Tuning a nanobody against an SRPBCC family protein

The target, an SRPBCC family protein from Alphaproteobacteria: MTTIQKTVRINADIDSVWAKISDTAGISNLIGFLASSVQNGDTRTCTLDQGGELVEKIISVDPKLKRVMYSITKSPLNMEFHAASMQVNETENGSELVWTVDLLPPESVEHMEPMLAGACADMETTLAS

The starting nanobody: QVQLQESGGGLVQAGGSLRLSCAASGRTDSIRIMGWFRQAPGKEREFVAAIYSYTGFTKYVDSVKGRFTISRDNSKNTVYLEMNSLKPEDTAVYYCGAKTGRGRLRLSVSEIDYWGQGTQVTVSS

The predicted pose of the binder on its target:
Amino acid sequence: MTTIQKTVRINADIDSVWAKISDTAGISNLIGFLASSVQNGDTRTCTLDQGGELVEKIISVDPKLKRVMYSITKSPLNMEFHAASMQVNETENGSELVWTVDLLPPESVEHMEPMLAGACADMETTLAS
Amino acid sequence: QVQLQESGGGLVQAGGSLRLSCAASGRTDSIRIMGWFRQAPGKEREFVAAIYSYTGFTKYVDSVKGRFTISRDNSKNTVYLEMNSLKPEDTAVYYCGAKTGRGRLRLSVSEIDYWGQGTQVTVSS
Repeated sequence: MTTIQKTVRINADIDSVWAKISDTAGISNLIGFLASSVQNGDTRTCTLDQGGELVEKIISVDPKLKRVMYSITKSPLNMEFHAASMQVNETENGSELVWTVDLLPPESVEHMEPMLAGACADMETTLAS
Repeated sequence: QVQLQESGGGLVQAGGSLRLSCAASGRTDSIRIMGWFRQAPGKEREFVAAIYSYTGFTKYVDSVKGRFTISRDNSKNTVYLEMNSLKPEDTAVYYCGAKTGRGRLRLSVSEIDYWGQGTQVTVSS
């Protein structure tokens, strides 16, 4: 498997959730294991709480689709390929985030999946606040 | 409604080893970080080590780095503290703590939502 997809149900209206997701520089406010995030243009650098960093390129922030696309270009995982999208949708009872990650090599899934799961667990509350 | 139960404390000579366990029960799905703290007589409770429930990332206070190892079982509901090369200054009551919701590994005492009862570790010289 080279694709990971997580869905987060959020008890908040779509506009408030989109405001937080579209503020790409503020990602560390949403995810506990990110100690900091700094963005200069389309390059985002996140410091991991345990040490190390992620360098990411913000590829698109589309307010019509309510979708952010980004790629990790440098990380401790040393991936061959990474692309990710964060899609915000309205639901009957609030909102949802659909987070899709495509990556290579397939072995990177075992390390990325727990990070995504932990981020989603945090976002259930941080996107609702 | 999270209960934490520590075990594994005891008396050991300097240079020795102990392994502490902390079992979490109840509403454990809300736990994001579990950690170990210690309190020596007459001192404040201080951070020792913590581990993220989902990622398994860890952090330690400098004085135990390289000697202590925090780990967890596959269920994520039990955490361990392997203590090697023990020194008399490691003597303390060791407490397990759990943080619900988003947090960072270097936890303060005030950030802990649930505490265990503590287990005594005594290191003789």

The site combines target loops (I31 to L34 and D49 to Q50), neighbouring strand residues, and a helical stretch from P114 to T126. The nanobody's CDR2 lies across the loops and helix, CDR3 meets the loops and the target's D122, and R32 in CDR1 forms a salt bridge with that same aspartate. Residues are numbered sequentially along each chain, without an antibody numbering scheme.

All structures and binding outcomes here are computed, not measured. Each step mutates the nanobody and compares it with the template, the best design so far.

Does the R102V variant bind the target more tightly than the starting design? Prediction: yes, it binds more tightly. In CDR3, arginine packs against the target's I31, G32 and D122, while valine keeps only D122. The nanobody's R104 also gains a hydrogen bond to the backbone of target S28. A compact side chain may let the loop settle better. R102V enters the template.

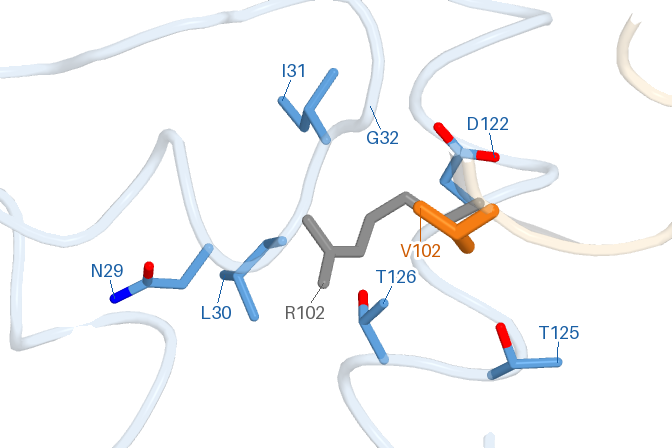
R102V near target I31, G32 and D122, with the old side chain gray, the new one orange and target residues blue. Dashes in these pictures mark polar contacts in a single prediction; the discussion ignores those that don't recur across predictions.

Suppose G103E is introduced. What happens to binding? Prediction: it probably weakens sharply. This CDR3 glycine only grazes target G32. Glutamate hydrogen-bonds through its backbone to target F33 and D122, but the nanobody's K59 and R104 lose their bonds to the backbone of target D49, S28 and G32. The loop may need glycine's small size or flexibility.

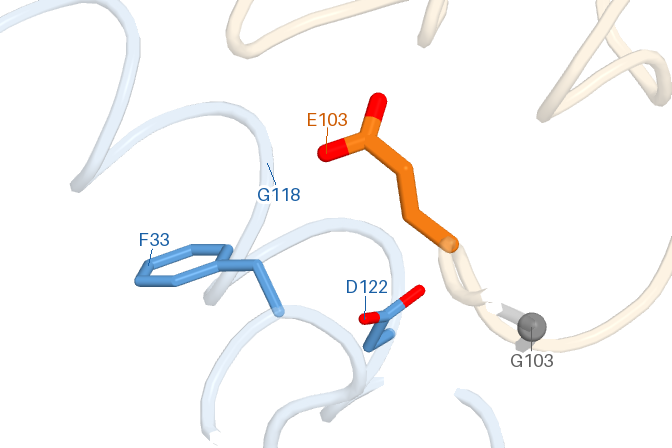
G103E with target F33, G118 and D122, the old binder laid onto the new pose.

Would a Y52F/Y54F/V102L variant lose its grip? Prediction: yes, its grip loosens greatly. In the template, Y52 rests on target F33, Y54 on A117, G118 and A121 of the target helix, and V102 on D122. The variant drops both tyrosine hydroxyls and enlarges the valine. It has no reliable modelled pose, and no single mutation can be blamed.

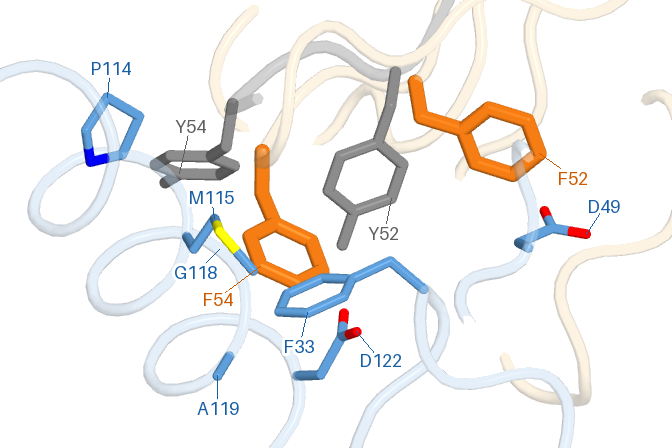
Y52F and Y54F laid onto the earlier pose, near target F33, D49, M115 and G118.

Does L105H outperform the template at binding? Prediction: no, it falls far short. This CDR3 leucine packs against target D49 and hydrogen-bonds to it through its backbone. A flat, polar histidine may be a poor substitute for that packing, though the variant's placement is too uncertain to tell.

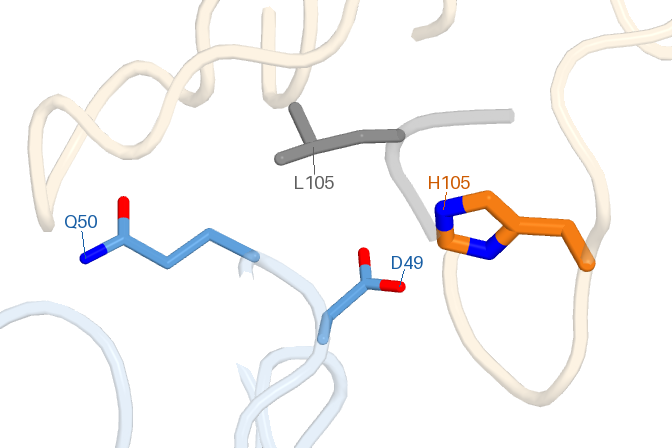
L105H laid onto the earlier pose, beside target D49 and Q50.

Does T55A disrupt association with the target? Prediction: no, association is about the same. In CDR2, threonine touches target F33 and M115, and alanine keeps F33. The nanobody's Y52 picks up target G32, while its R104 lets go of S28. Threonine's hydroxyl and extra bulk seem dispensable, but the template stays as it is.

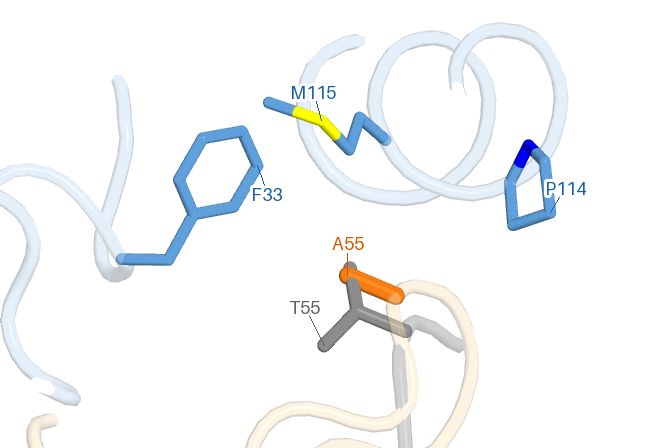
T55A beside target F33, P114 and M115.

Does the Y54H variant bind more tightly than the template? Prediction: no, binding is much weaker. Tyrosine lies along target A117, G118 and A121, whose tiny side chains leave the helix surface exposed. Histidine reaches only A121. The likely problem is that it surrenders packing and supplies nothing in return.

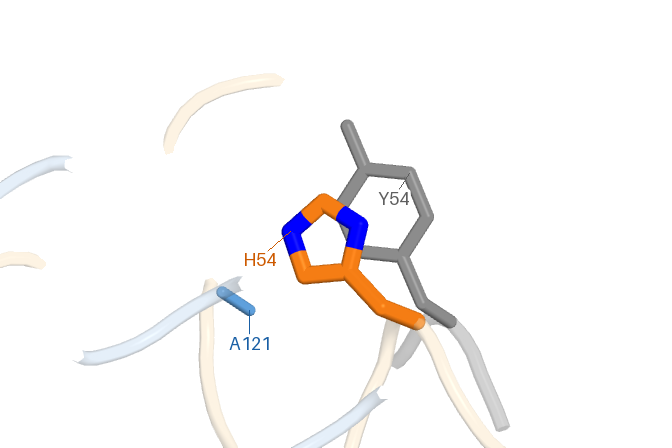
Y54H with target A121, the old binder laid onto the new pose.

What happens to binding if Y52S/Y54D/L105F is introduced? Prediction: it probably drops steeply. These mutations remove the rings lying on target F33 and the helix, and put a bulkier group beside target D49. The new aspartate could also be repelled by target D122. No convincing pose emerges to separate these possibilities.

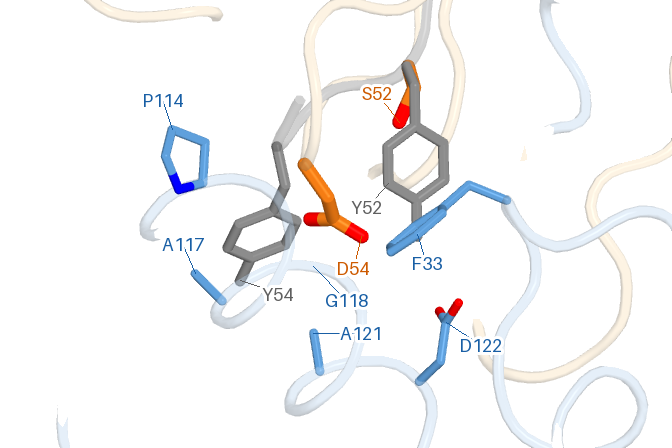
Y52S and Y54D laid onto the earlier pose, near target F33, A117, G118, A121 and D122.

If the F57T variant is made, does it lose hold of the target? Prediction: yes, its hold is far looser. This CDR2 phenylalanine spans target F33, Q50 and M115, whereas threonine touches only Q50. The nanobody's T55 also slips off F33 and picks up P114, and its R104 loses the bond to S28. A large ring appears necessary to cover the hydrophobic patch formed by F33 and M115.

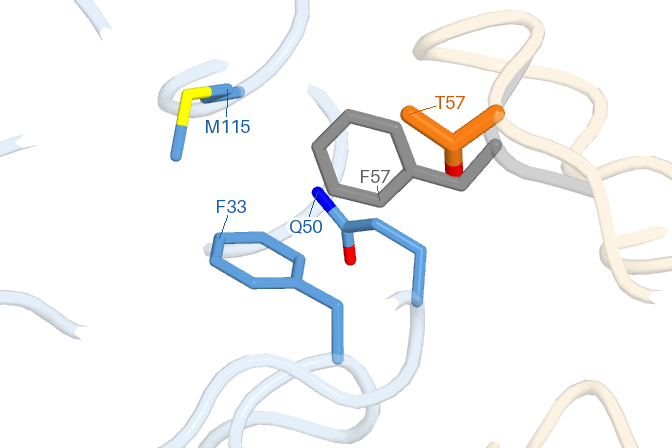
F57T with target F33, Q50 and M115.

Does Y52R/G103L/L105V outperform the template? Prediction: no, it underperforms badly. Arginine keeps the packing on target F33, bonds to the G32 backbone and forms a salt bridge with D49, but the nanobody's K59 loses its own bridge to D49. Leucine at 103 only brushes target G32, and valine at 105 loses leucine's contacts with D49. The nanobody's R104 trades backbone bonds at G32 and L34 for packing on N29. Any of the three mutations could contribute.

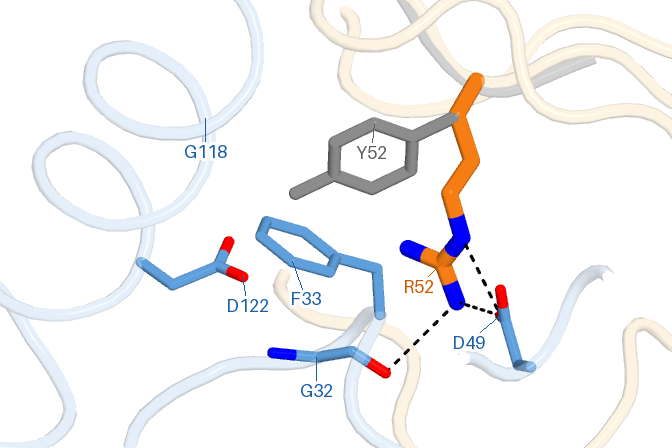
Y52R among target G32, F33, D49, G118 and D122.

Does Y54S/T55A/R104K disrupt association? Prediction: no, it promotes association. Serine gives up tyrosine's packing on the helix but hydrogen-bonds to the backbone of target P114 and G118, a compensation histidine did not offer. Alanine stays on target F33. Lysine retains arginine's bonds to the G32 and L34 backbone and its packing on D49, while releasing S28 and A35. The nanobody's Y52 and F57 gain contact with target G32 and L48, respectively, suggesting a closer fit. The credit belongs to the set, and all three mutations enter the template.

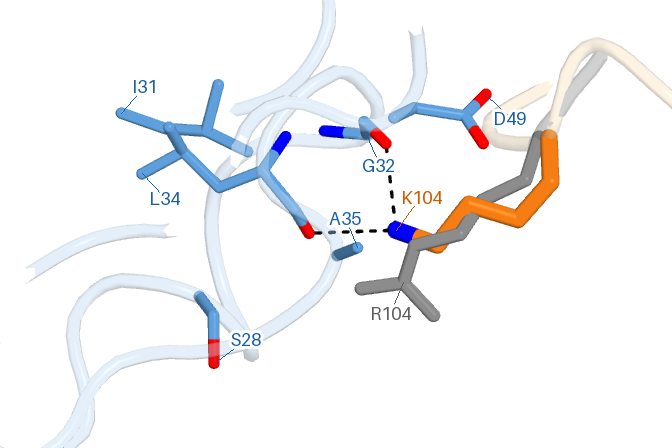
R104K with target S28, I31, G32, L34, A35 and D49.

Does the K99L variant bind more tightly than this new template? Prediction: no, it binds far more weakly. K99, at the base of CDR3, makes no lasting contact with the target, yet the leucine variant cannot be placed reliably. The contacts do not explain this. Perhaps lysine supports the loop's shape.

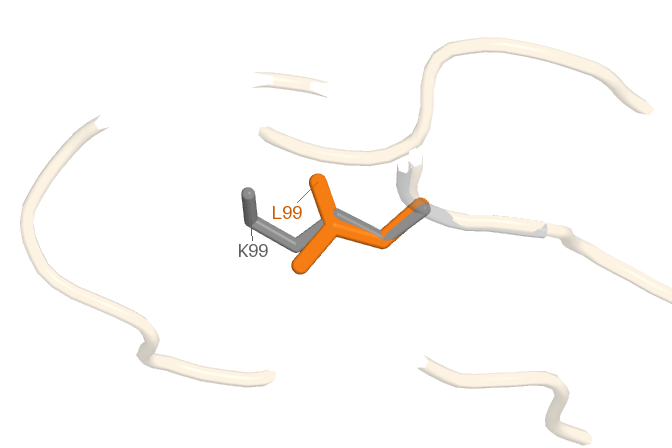
K99L laid onto the earlier pose, with no target residue close enough to draw.

Suppose E111Q is introduced. How does binding respond? Prediction: probably little change at all. Neither glutamate nor glutamine at this CDR3 position steadily touches the target, so removing the charge seems to matter little. The template keeps E111.

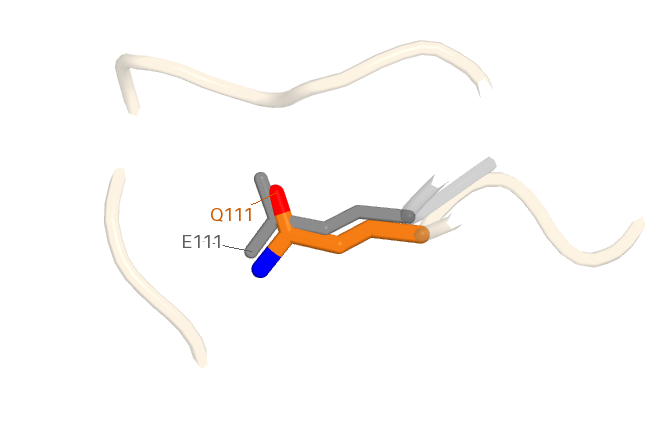
E111Q, with no target residue close enough to draw.

Would Y52I/F57A/V102R loosen the nanobody's grip? Prediction: yes, severely. Y52 now packs on target G32, F33 and D49, with hydrogen bonds to G32 and D49, while F57 covers F33, L48, Q50 and M115. The variant removes both rings and restores the arginine beside target D122. It yields no dependable pose, which fits the earlier results at 57 and 102 without singling out a cause.

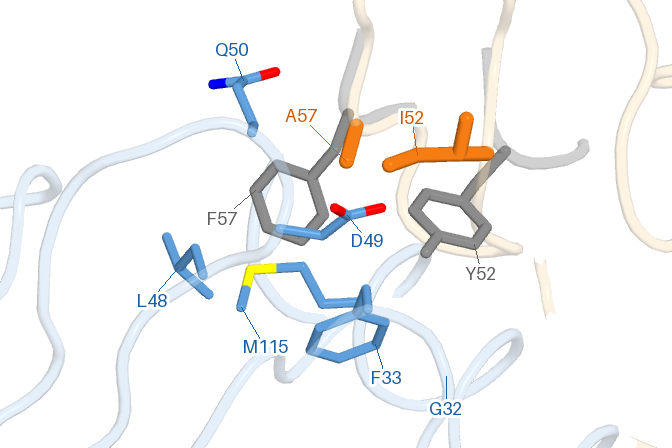
Y52I and F57A laid onto the earlier pose, near target G32, F33, L48, D49, Q50 and M115.

Does S53W outperform the template at binding? Prediction: yes, it does. Neither serine nor tryptophan at this CDR2 position keeps steady contact with the target, and the nanobody's R32 even loses a hydrogen bond to the backbone of target A121. The contacts leave the gain unexplained, though the large ring might steady CDR2. S53W enters the template.

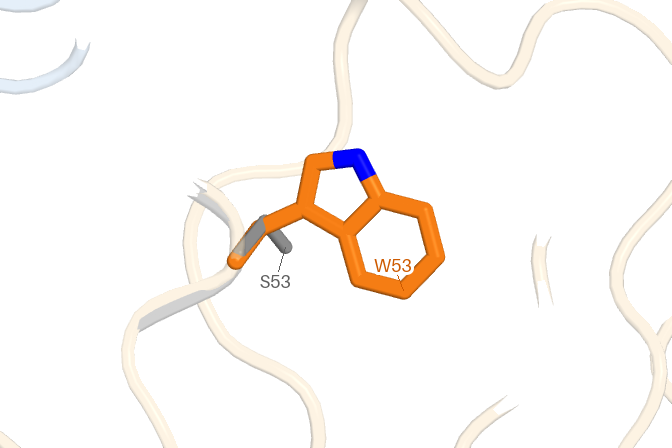
S53W, with no target residue close enough to draw.

Does Y52R on its own disrupt association? Prediction: yes, strongly. Arginine keeps the bond to the target's G32 backbone and the packing on F33, and forms a salt bridge with D49, but loses tyrosine's packing on G32 and D49. The nanobody's A55 leaves target F33, F57 leaves L48, and T58 loses a backbone bond to Q50, although L105 gains contact there. Tyrosine's rigid shape seems worth more than the added charge pairing.

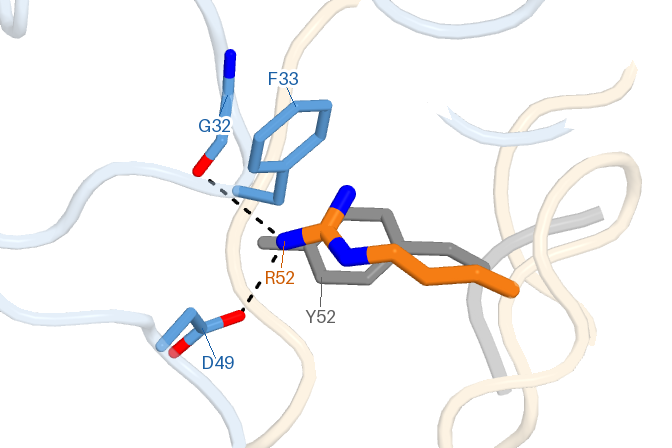
Y52R beside target G32, F33 and D49.

The best design carries S53W/Y54S/T55A/R102V/R104K. It is predicted to bind far better than the starting nanobody, with a confidently modelled interface.

Its sequence: QVQLQESGGGLVQAGGSLRLSCAASGRTDSIRIMGWFRQAPGKEREFVAAIYWSAGFTKYVDSVKGRFTISRDNSKNTVYLEMNSLKPEDTAVYYCGAKTGVGKLRLSVSEIDYWGQGTQVTVSS

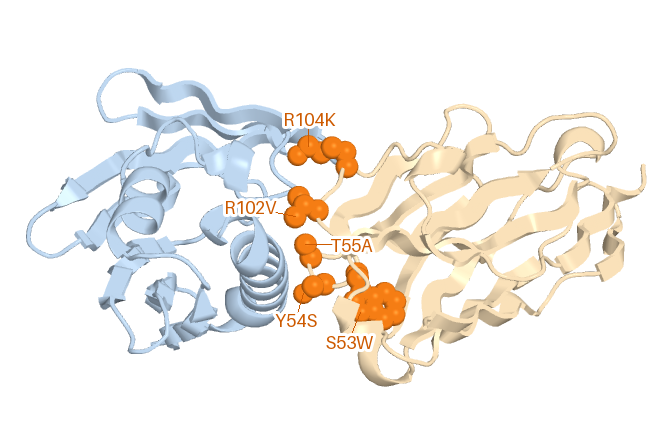
The final complex, with the target pale blue, the binder pale orange and side chains that differ from the start as orange spheres.

Against this target, the predictions favor two aromatic anchors: the nanobody's Y52, packing on target F33 and hydrogen-bonding to G32 and D49, and its F57, covering F33, L48, Q50 and M115. Around target D49, they favor lysine at 59 for a salt bridge, leucine at 105 for packing, and lysine or arginine at 104 to bond to the nearby loop backbone. Along the helix, the best design pairs R32 with target D122, sets a compact valine at 102, and uses serine at 54 to reach the backbone, with a small residue at 55. Tryptophan at 53 and lysine at 99 are favored despite making no steady target contact. The changes to avoid are arginine at 52, histidine at 54 or 105, a small side chain at 57, and replacing G103, especially where a new contact comes at the cost of the existing fit.